# Nanobody binding to a GYD domain-containing protein

The target was a GYD domain-containing protein from Nitrososphaerota.

Target sequence: MALFGIFGSHTVEMCPLNNKTSAMTMVQMAEKTADAENNHSNYGINKIIGRYHSALEHKFIWVVDAESAHQLEKFLIDIGSAKFNSSKIVPLINFEEIVRKGAAELQK

Starting nanobody (both chains numbered sequentially): QVQLQESGGGLVQAGGSLRLSCVASGRGSNQLLSVWFRQAPGKERKFVAAIFLDVTRYAESVKGRFTISRDNAKNTVHLQMNSLKPEDTAVYYCHSSLDAFSQGYWGKGTQVTVSS

A model of the two together, with the target as the first chain:
Amino acid sequence: MALFGIFGSHTVEMCPLNNKTSAMTMVQMAEKTADAENNHSNYGINKIIGRYHSALEHKFIWVVDAESAHQLEKFLIDIGSAKFNSSKIVPLINFEEIVRKGAAELQK
Amino acid sequence: QVQLQESGGGLVQAGGSLRLSCVASGRGSNQLLSVWFRQAPGKERKFVAAIFLDVTRYAESVKGRFTISRDNAKNTVHLQMNSLKPEDTAVYYCHSSLDAFSQGYWGKGTQVTVSS
Repeated sequence: MALFGIFGSHTVEMCPLNNKTSAMTMVQMAEKTADAENNHSNYGINKIIGRYHSALEHKFIWVVDAESAHQLEKFLIDIGSAKFNSSKIVPLINFEEIVRKGAAELQK
Repeated sequence: QVQLQESGGGLVQAGGSLRLSCVASGRGSNQLLSVWFRQAPGKERKFVAAIFLDVTRYAESVKGRFTISRDNAKNTVHLQMNSLKPEDTAVYYCHSSLDAFSQGYWGKGTQVTVSS
């Protein structure tokens, strides 16, 4: 199990508020996302820790506890997000853990 | 928090019509994506129709018979159901959210029974 950041964005032109094709994708996603609790385990998603959106920047950030980045990629594709968003899946680690590991290396 | 209340269900004969309503209330709820699902006894919940802004989608089994619409002034989503069939018998649930990526809310459901 690992911590991941999902950093997604779309252009102003592709925003569902401004683009009918993206809005159609949004309604096509609705079946899968309304039942997301049942579908999260099928993609190795243990917990969605946070979901954040910047409307001005047309960006979203999810922080998730999950099994693998490939399963998260499949999730984003299967729900239809990738049709109008670009996403980065970034492995994360708790900051305190990184500092502790660095201190241990210096003591060698 | 957003609270959803369905209404308009009941008993109707095959070929008849019903109009379901889903009213959203509570603080700060500007719900843009609304979905109707239905669940027959002993079956899994199935998608019926969705609306995002003015864009709609329907399950193939209801296309041409059902119409989803939104009344933004009343914070209400409707499902007009025409040419009803016995296989439309189910509990109908509304689900609303800001978008497909946001936390959504479920109504308690309204029973629709179509007699042959």

None of these binders was made or tested; all structures and binding effects are predictions.

## CDR3 and CDR2 across the strands and helical face

The first variant carried Leu32 to Glu, Phe101 to Leu and Gln103 to Pro, and was predicted to bind more readily. In CDR3, Leu101 kept target Met29 and Trp62, gave up Met26, Ser81 and Phe84, and gained Phe60 and a backbone hydrogen bond to Trp62. Pro103 settled against target Arg51, while CDR1's Glu32 made no lasting contact. CDR3 may have fitted the strands better, though no change was isolated. This became the reference.

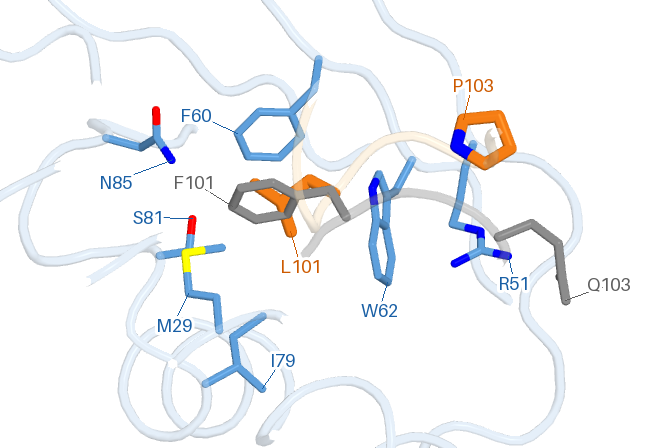
Phe101 to Leu and Gln103 to Pro, with old side chains gray, new ones orange, and target residues including Arg51, Phe60 and Trp62 blue. Dashes in these pictures mark polar contacts in a single prediction; the text goes by what most predictions agree on, which may be fewer bonds.

Binding was modelled for Arg57 to His with Leu98 to His, which helped. CDR2's His57 still lay against target Val27 and Gln28, with a hydrogen bond to Glu31 replacing the salt bridge. His98, like the leucine, rested on target His53. These similar contacts did not explain the gain. Both histidines joined the reference.

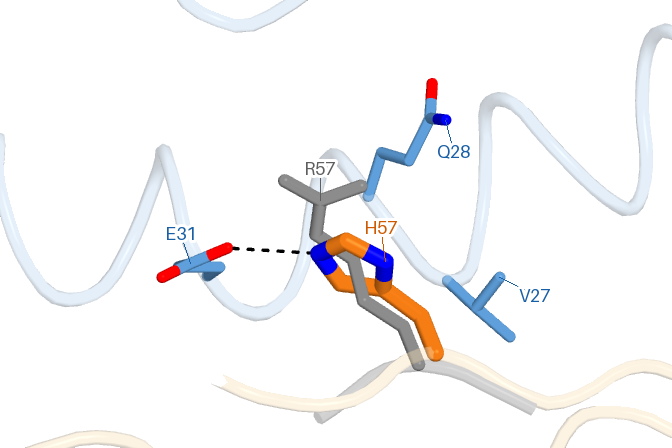
Arg57 to His beside target Val27, Gln28 and Glu31.

Within CDR2, Ala50 to Thr and Val55 to Ala left predicted affinity about the same. Thr50 added target Ala30, and Ala55 kept Ala23 and Met24 while adding Val27. Binder Asp54 lost its salt bridge to target Lys20 at no evident net cost. The reference stood.

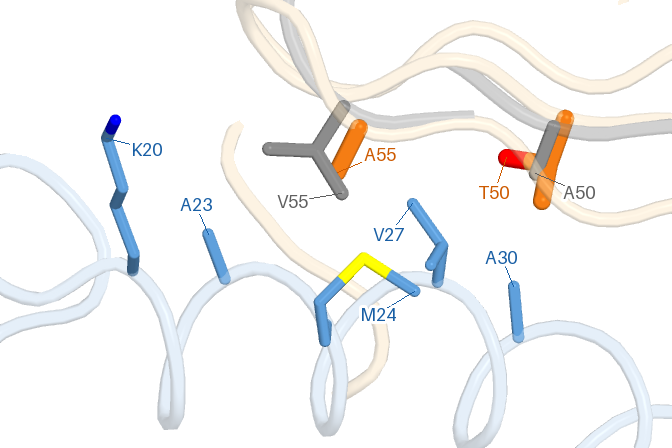
Ala50 to Thr and Val55 to Ala near target Ala23, Met24, Val27 and Ala30.

With Val35 to Glu and His57 to Tyr, the binder was expected to bind less readily. Tyr57 preserved the histidine's contacts, but Glu35 brought a charge against nonpolar target Ala30, a plausible penalty. Binder Ser102 also lost its hold on target His53.

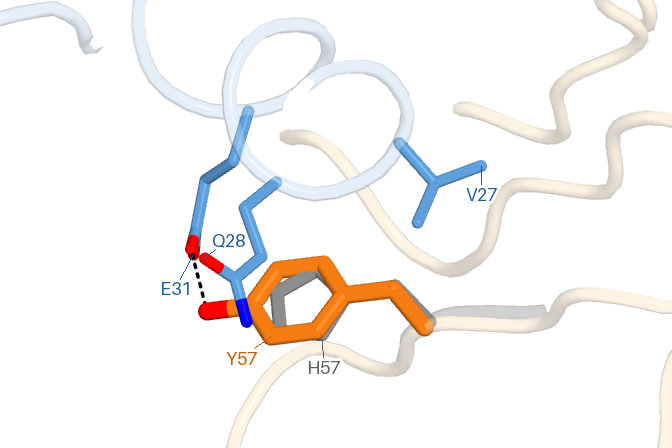
His57 to Tyr beside target Val27, Gln28 and Glu31.

## CDR1 and the interface edge

Glu32 to Lys with Ala59 to Lys neither helped nor hurt computed binding, and was not kept. Lys32 reached target Leu17, while Lys59, like the alanine, only grazed Glu31. Both positions seemed peripheral enough to accept a positive charge.

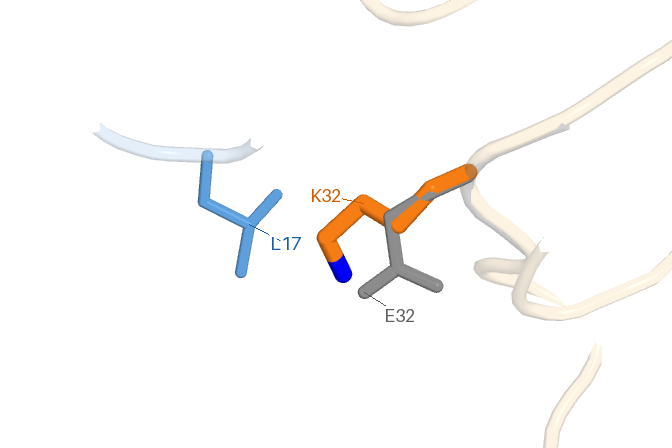
Glu32 to Lys near target Leu17.

Together, Glu32 to Arg, Leu33 to Asn and Ile51 to Arg decreased predicted affinity. All three positions only skimmed the target, before and after, yet CDR3 lost its His98 and Ser102 contacts with target His53. Replacing hydrophobic Leu33 and Ile51 with polar residues may have unsettled the binder's loops.

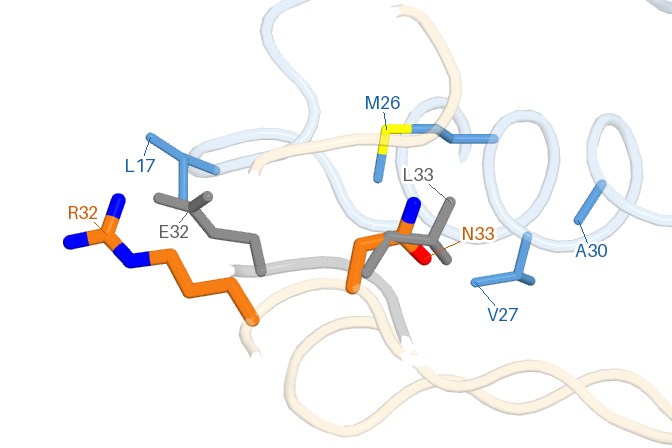
Leu33 to Asn and Glu32 to Arg near target Leu17, Met26, Val27 and Ala30.

## The pocket around target Trp62

A variant with Val35 to Leu and Leu101 to Tyr was predicted to bind much as before. Leu35 lay against target Ala30 and Ala34. Tyr101 retained the leucine's contacts, added target Phe84, and hydrogen-bonded to Ser81 and Asn85. Lost framework contacts with target Asn38 and Ala30 may have offset these gains, and the reference stayed.

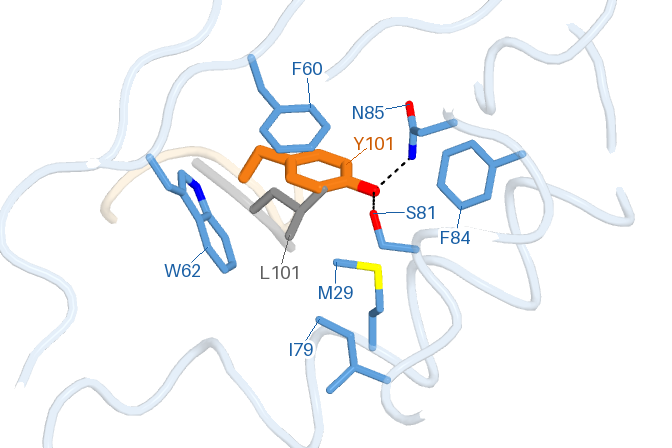
Leu101 to Tyr among target Trp62, Ser81, Phe84 and Asn85.

Binding was modelled for three reversions, His57 to Arg, Leu101 to Phe and Pro103 to Gln, which hurt it. Arg57 regained its salt bridge to target Glu31, and Phe101 added Met26, Ser81 and Phe84. However, Gln103 drew away from target Arg51, and Ser102 left His53. Keeping the loop against the strands appeared to matter more than filling the pocket.

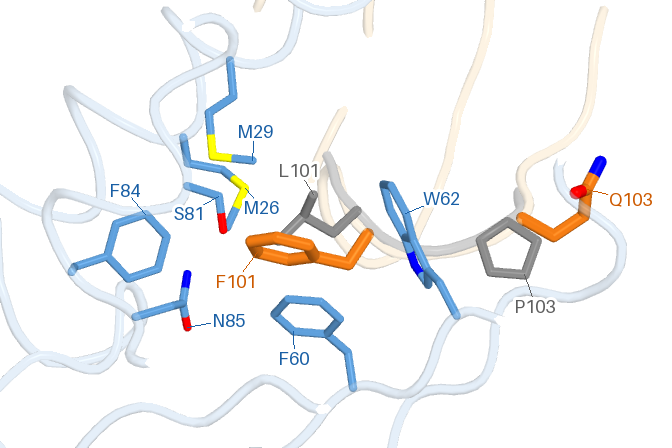
Leu101 to Phe and Pro103 to Gln, with target Met29, Phe60, Trp62 and Phe84.

## CDR2 and CDR3 around target Met26

The Phe52 to Ser and Pro103 to Leu changes lowered predicted affinity. Phe52 had covered a hydrophobic patch of target Pro16, Leu17, Ala23 and Met26, whereas the small, polar serine only brushed Met26 and Val27. Leu103 still met target Arg51, so the uncovered patch was the likelier cause, although Ser102 also lost its hydrogen bond.

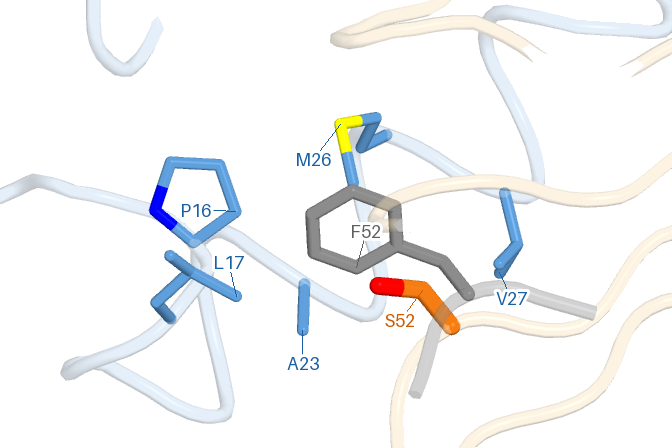
Phe52 to Ser beside target Pro16, Leu17, Ala23 and Met26.

Carrying Val55 to Tyr, Thr56 to Leu and Asp99 to Thr, the binder was expected to bind about as readily as the reference, which stayed. Tyr55 extended to target Lys20 and Val27, Leu56 hardly engaged, and Thr99 kept Met26. Binder Asp54 again lost its salt bridge without a net penalty.

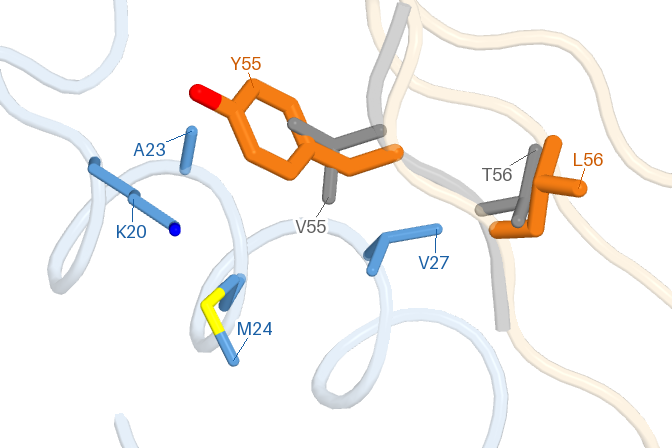
Val55 to Tyr and Thr56 to Leu near target Lys20, Ala23, Met24 and Val27.

Glu32 to Phe, His57 to Val and Ala100 to Phe hurt modelled binding severely. Phe32 reached target Leu17, but Val57 could not hydrogen-bond to Glu31. Where the alanine had met only target Met29, Phe100 added Ala30, Thr33 and a backbone hydrogen bond to Arg51. Crowding there and the lost Glu31 bond were both plausible causes.

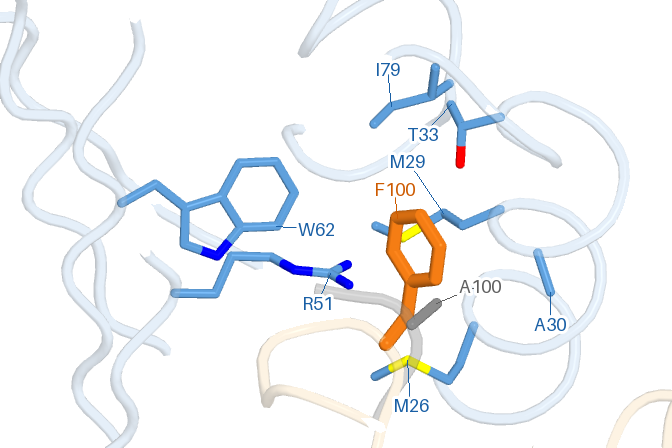
Ala100 to Phe near target Met29, Ala30, Thr33 and Arg51.

Within CDR2, Ala50 to Ile and Phe52 to Tyr sharply decreased predicted affinity. No reliable bound structure emerged, so the new contacts were unknown. Isoleucine may have crowded target Val27, where alanine and threonine had fitted, or the tyrosine hydroxyl may have suited the hydrophobic patch poorly.

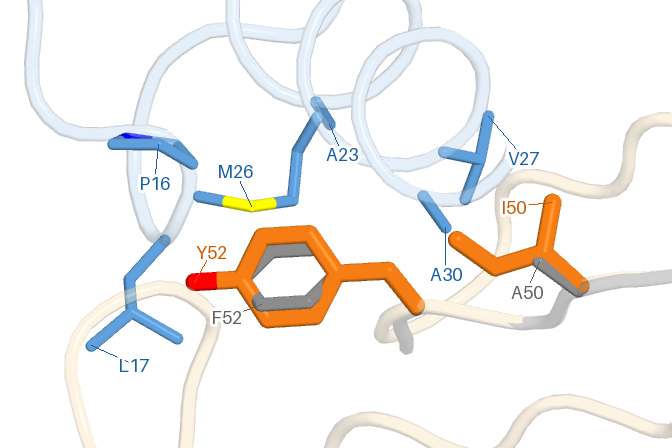
Phe52 to Tyr and Ala50 to Ile laid onto the reference pose, near target Pro16, Leu17, Met26 and Val27.

With Phe52 to Met and Asp99 to Ser, predicted binding stayed about level, and the reference was retained. Met52 lost target Leu17 but still covered Pro16, Ala23 and Met26, suggesting that hydrophobic bulk mattered more than aromaticity. Ser99 stayed on target Met26. Binder Ser102 lost its hydrogen bond here too, so that loss was not always costly.

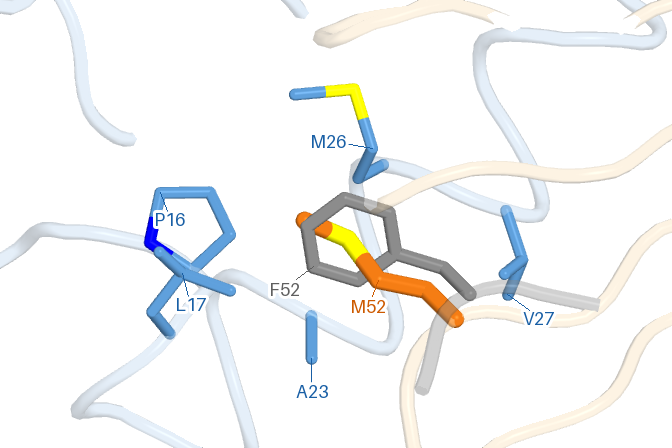
Phe52 to Met beside target Pro16, Leu17, Ala23 and Met26.

## The CDR3 tip and neighboring CDR2 contacts

Binding was computed for Val55 to Ile, Ala100 to Ser and Leu101 to Tyr, which hurt it. Ile55 added target Val27, Ser100 hydrogen-bonded to the Met26 backbone, and Tyr101 again bonded to Ser81 and Asn85. Since Tyr101 and varied residues at 55 had been tolerated, polar Ser100 beside target Met29 was a suspect, though the contacts gave no clear answer.

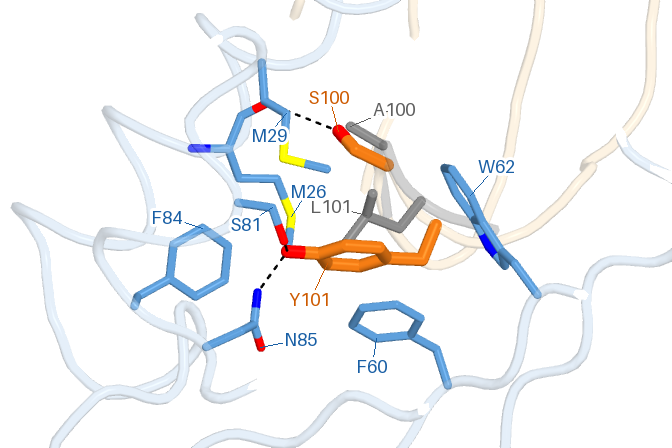
Leu101 to Tyr and Ala100 to Ser near target Met26, Met29, Ser81 and Asn85.

The Ala100 to Leu and Leu101 to Ile changes reduced predicted affinity. Leu100 added target Ala30, but Ile101 lost Met29 and the backbone bond to Trp62, and Pro103 left Arg51. Added bulk at 100 or branching near the backbone at 101 may have displaced the loop.

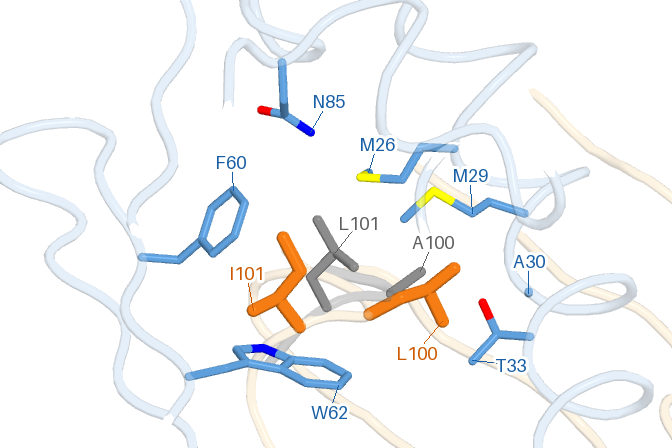
Leu101 to Ile and Ala100 to Leu near target Met29, Ala30, Phe60 and Trp62.

After Leu53 to Pro and Asp99 to Arg, the binder was expected to bind less readily. Pro53 lost the leucine's contact with target Leu17, and Arg99 reached that residue in place of Met26. Binder Ala100 and Leu101 both left target Met29, and Asp54 lost its salt bridge, suggesting that both loops had shifted.

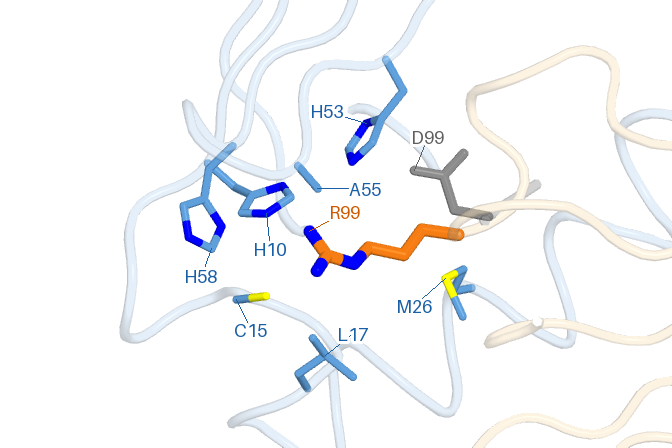
Asp99 to Arg near target Leu17, Met26 and His53.

Leu53 to Phe with Leu101 to Val hurt modelled binding. Phe53 remained on target Leu17. Val101 kept target Phe60 and Trp62, including the backbone bond, but no longer reached Met29, which pointed to the shorter side chain as the likelier cause.

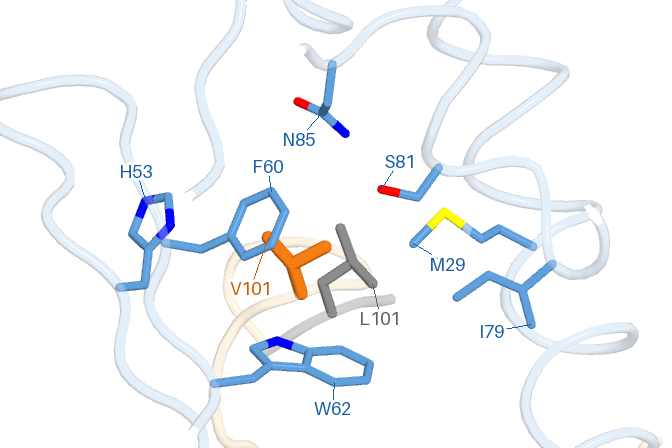
Leu101 to Val near target Met29, Phe60 and Trp62.

Within the binder, Phe52 to Met and Leu101 to Pro decreased predicted affinity. Met52, tolerated earlier, still covered most of its patch. Pro101 lost target Met29 and Phe60, along with the backbone hydrogen bond to Trp62. Its short, rigid ring and missing backbone NH probably suited this site poorly.

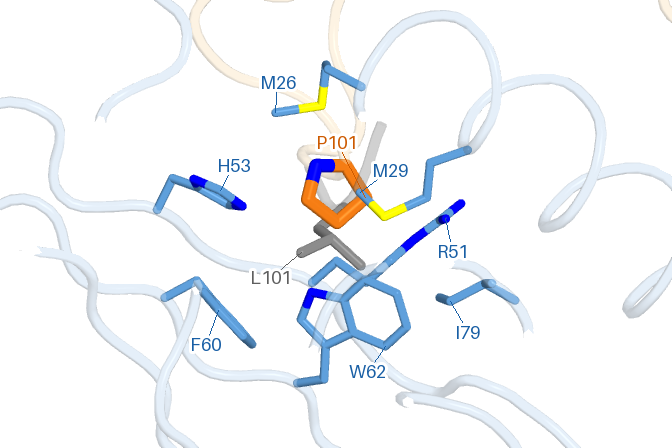
Leu101 to Pro near target Met29, Phe60 and Trp62.

A variant with Phe52 to Pro, Val55 to Ile and Asp99 to Leu was predicted to bind far less readily, and yielded no trustworthy pose. Proline may have distorted CDR2 and uncovered the hydrophobic patch, but the changes could not be separated.

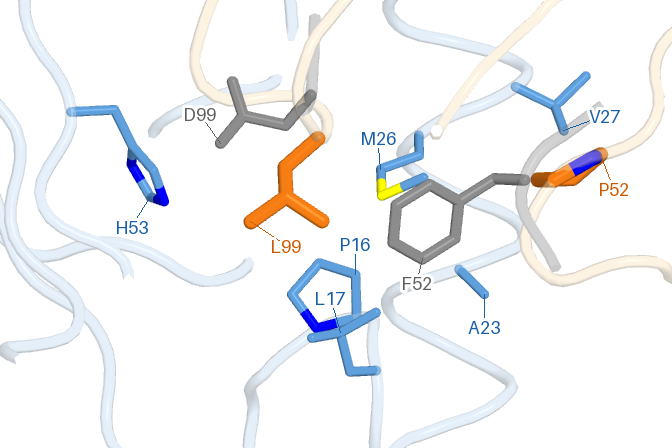
Phe52 to Pro and Asp99 to Leu near target Pro16, Leu17, Ala23 and Met26.

## The resulting interface

The best design was the second variant, carrying Glu32, His57, His98, Leu101 and Pro103. It had a confidently modelled interface and was predicted to bind far better than the start.

Final sequence: QVQLQESGGGLVQAGGSLRLSCVASGRGSNQELSVWFRQAPGKERKFVAAIFLDVTHYAESVKGRFTISRDNAKNTVHLQMNSLKPEDTAVYYCHSSHDALSPGYWGKGTQVTVSS

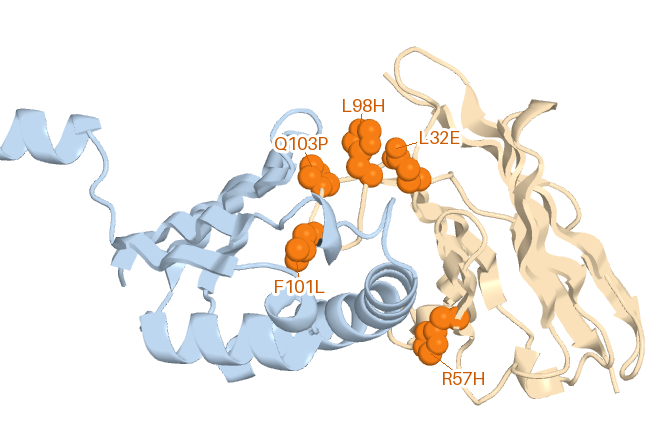
The whole final complex, with the target pale blue, the binder pale orange and changed side chains as orange spheres.

Because every variant combined changes, preferences at single positions remained inferences. The predictions favored leucine at binder position 101, spanning target Met29, Phe60 and Trp62 with a backbone hydrogen bond; tyrosine was tolerated in one combination. They also favored Ala100 beside target Met29, Pro103 on Arg51, and His98 and Ser102 at His53.

In CDR2, they favored phenylalanine or methionine at 52 over the target's hydrophobic patch, a small residue at 50, Leu53 on target Leu17, and His57 bonding to Glu31. Framework residues 37, 44, 45 and 47 supported the interface from target Ala30 to Asn38. Binder positions 32, 55, 56 and 59 appeared permissive, and 99 accepted small polar residues.

The predictions argued against proline at binder positions 52, 53 or 101, serine or tyrosine at 52, isoleucine or valine at 101, anything larger than alanine at 100, and polar or charged replacements at 33, 35 and 51. Extra contacts alone did not reliably improve predicted binding.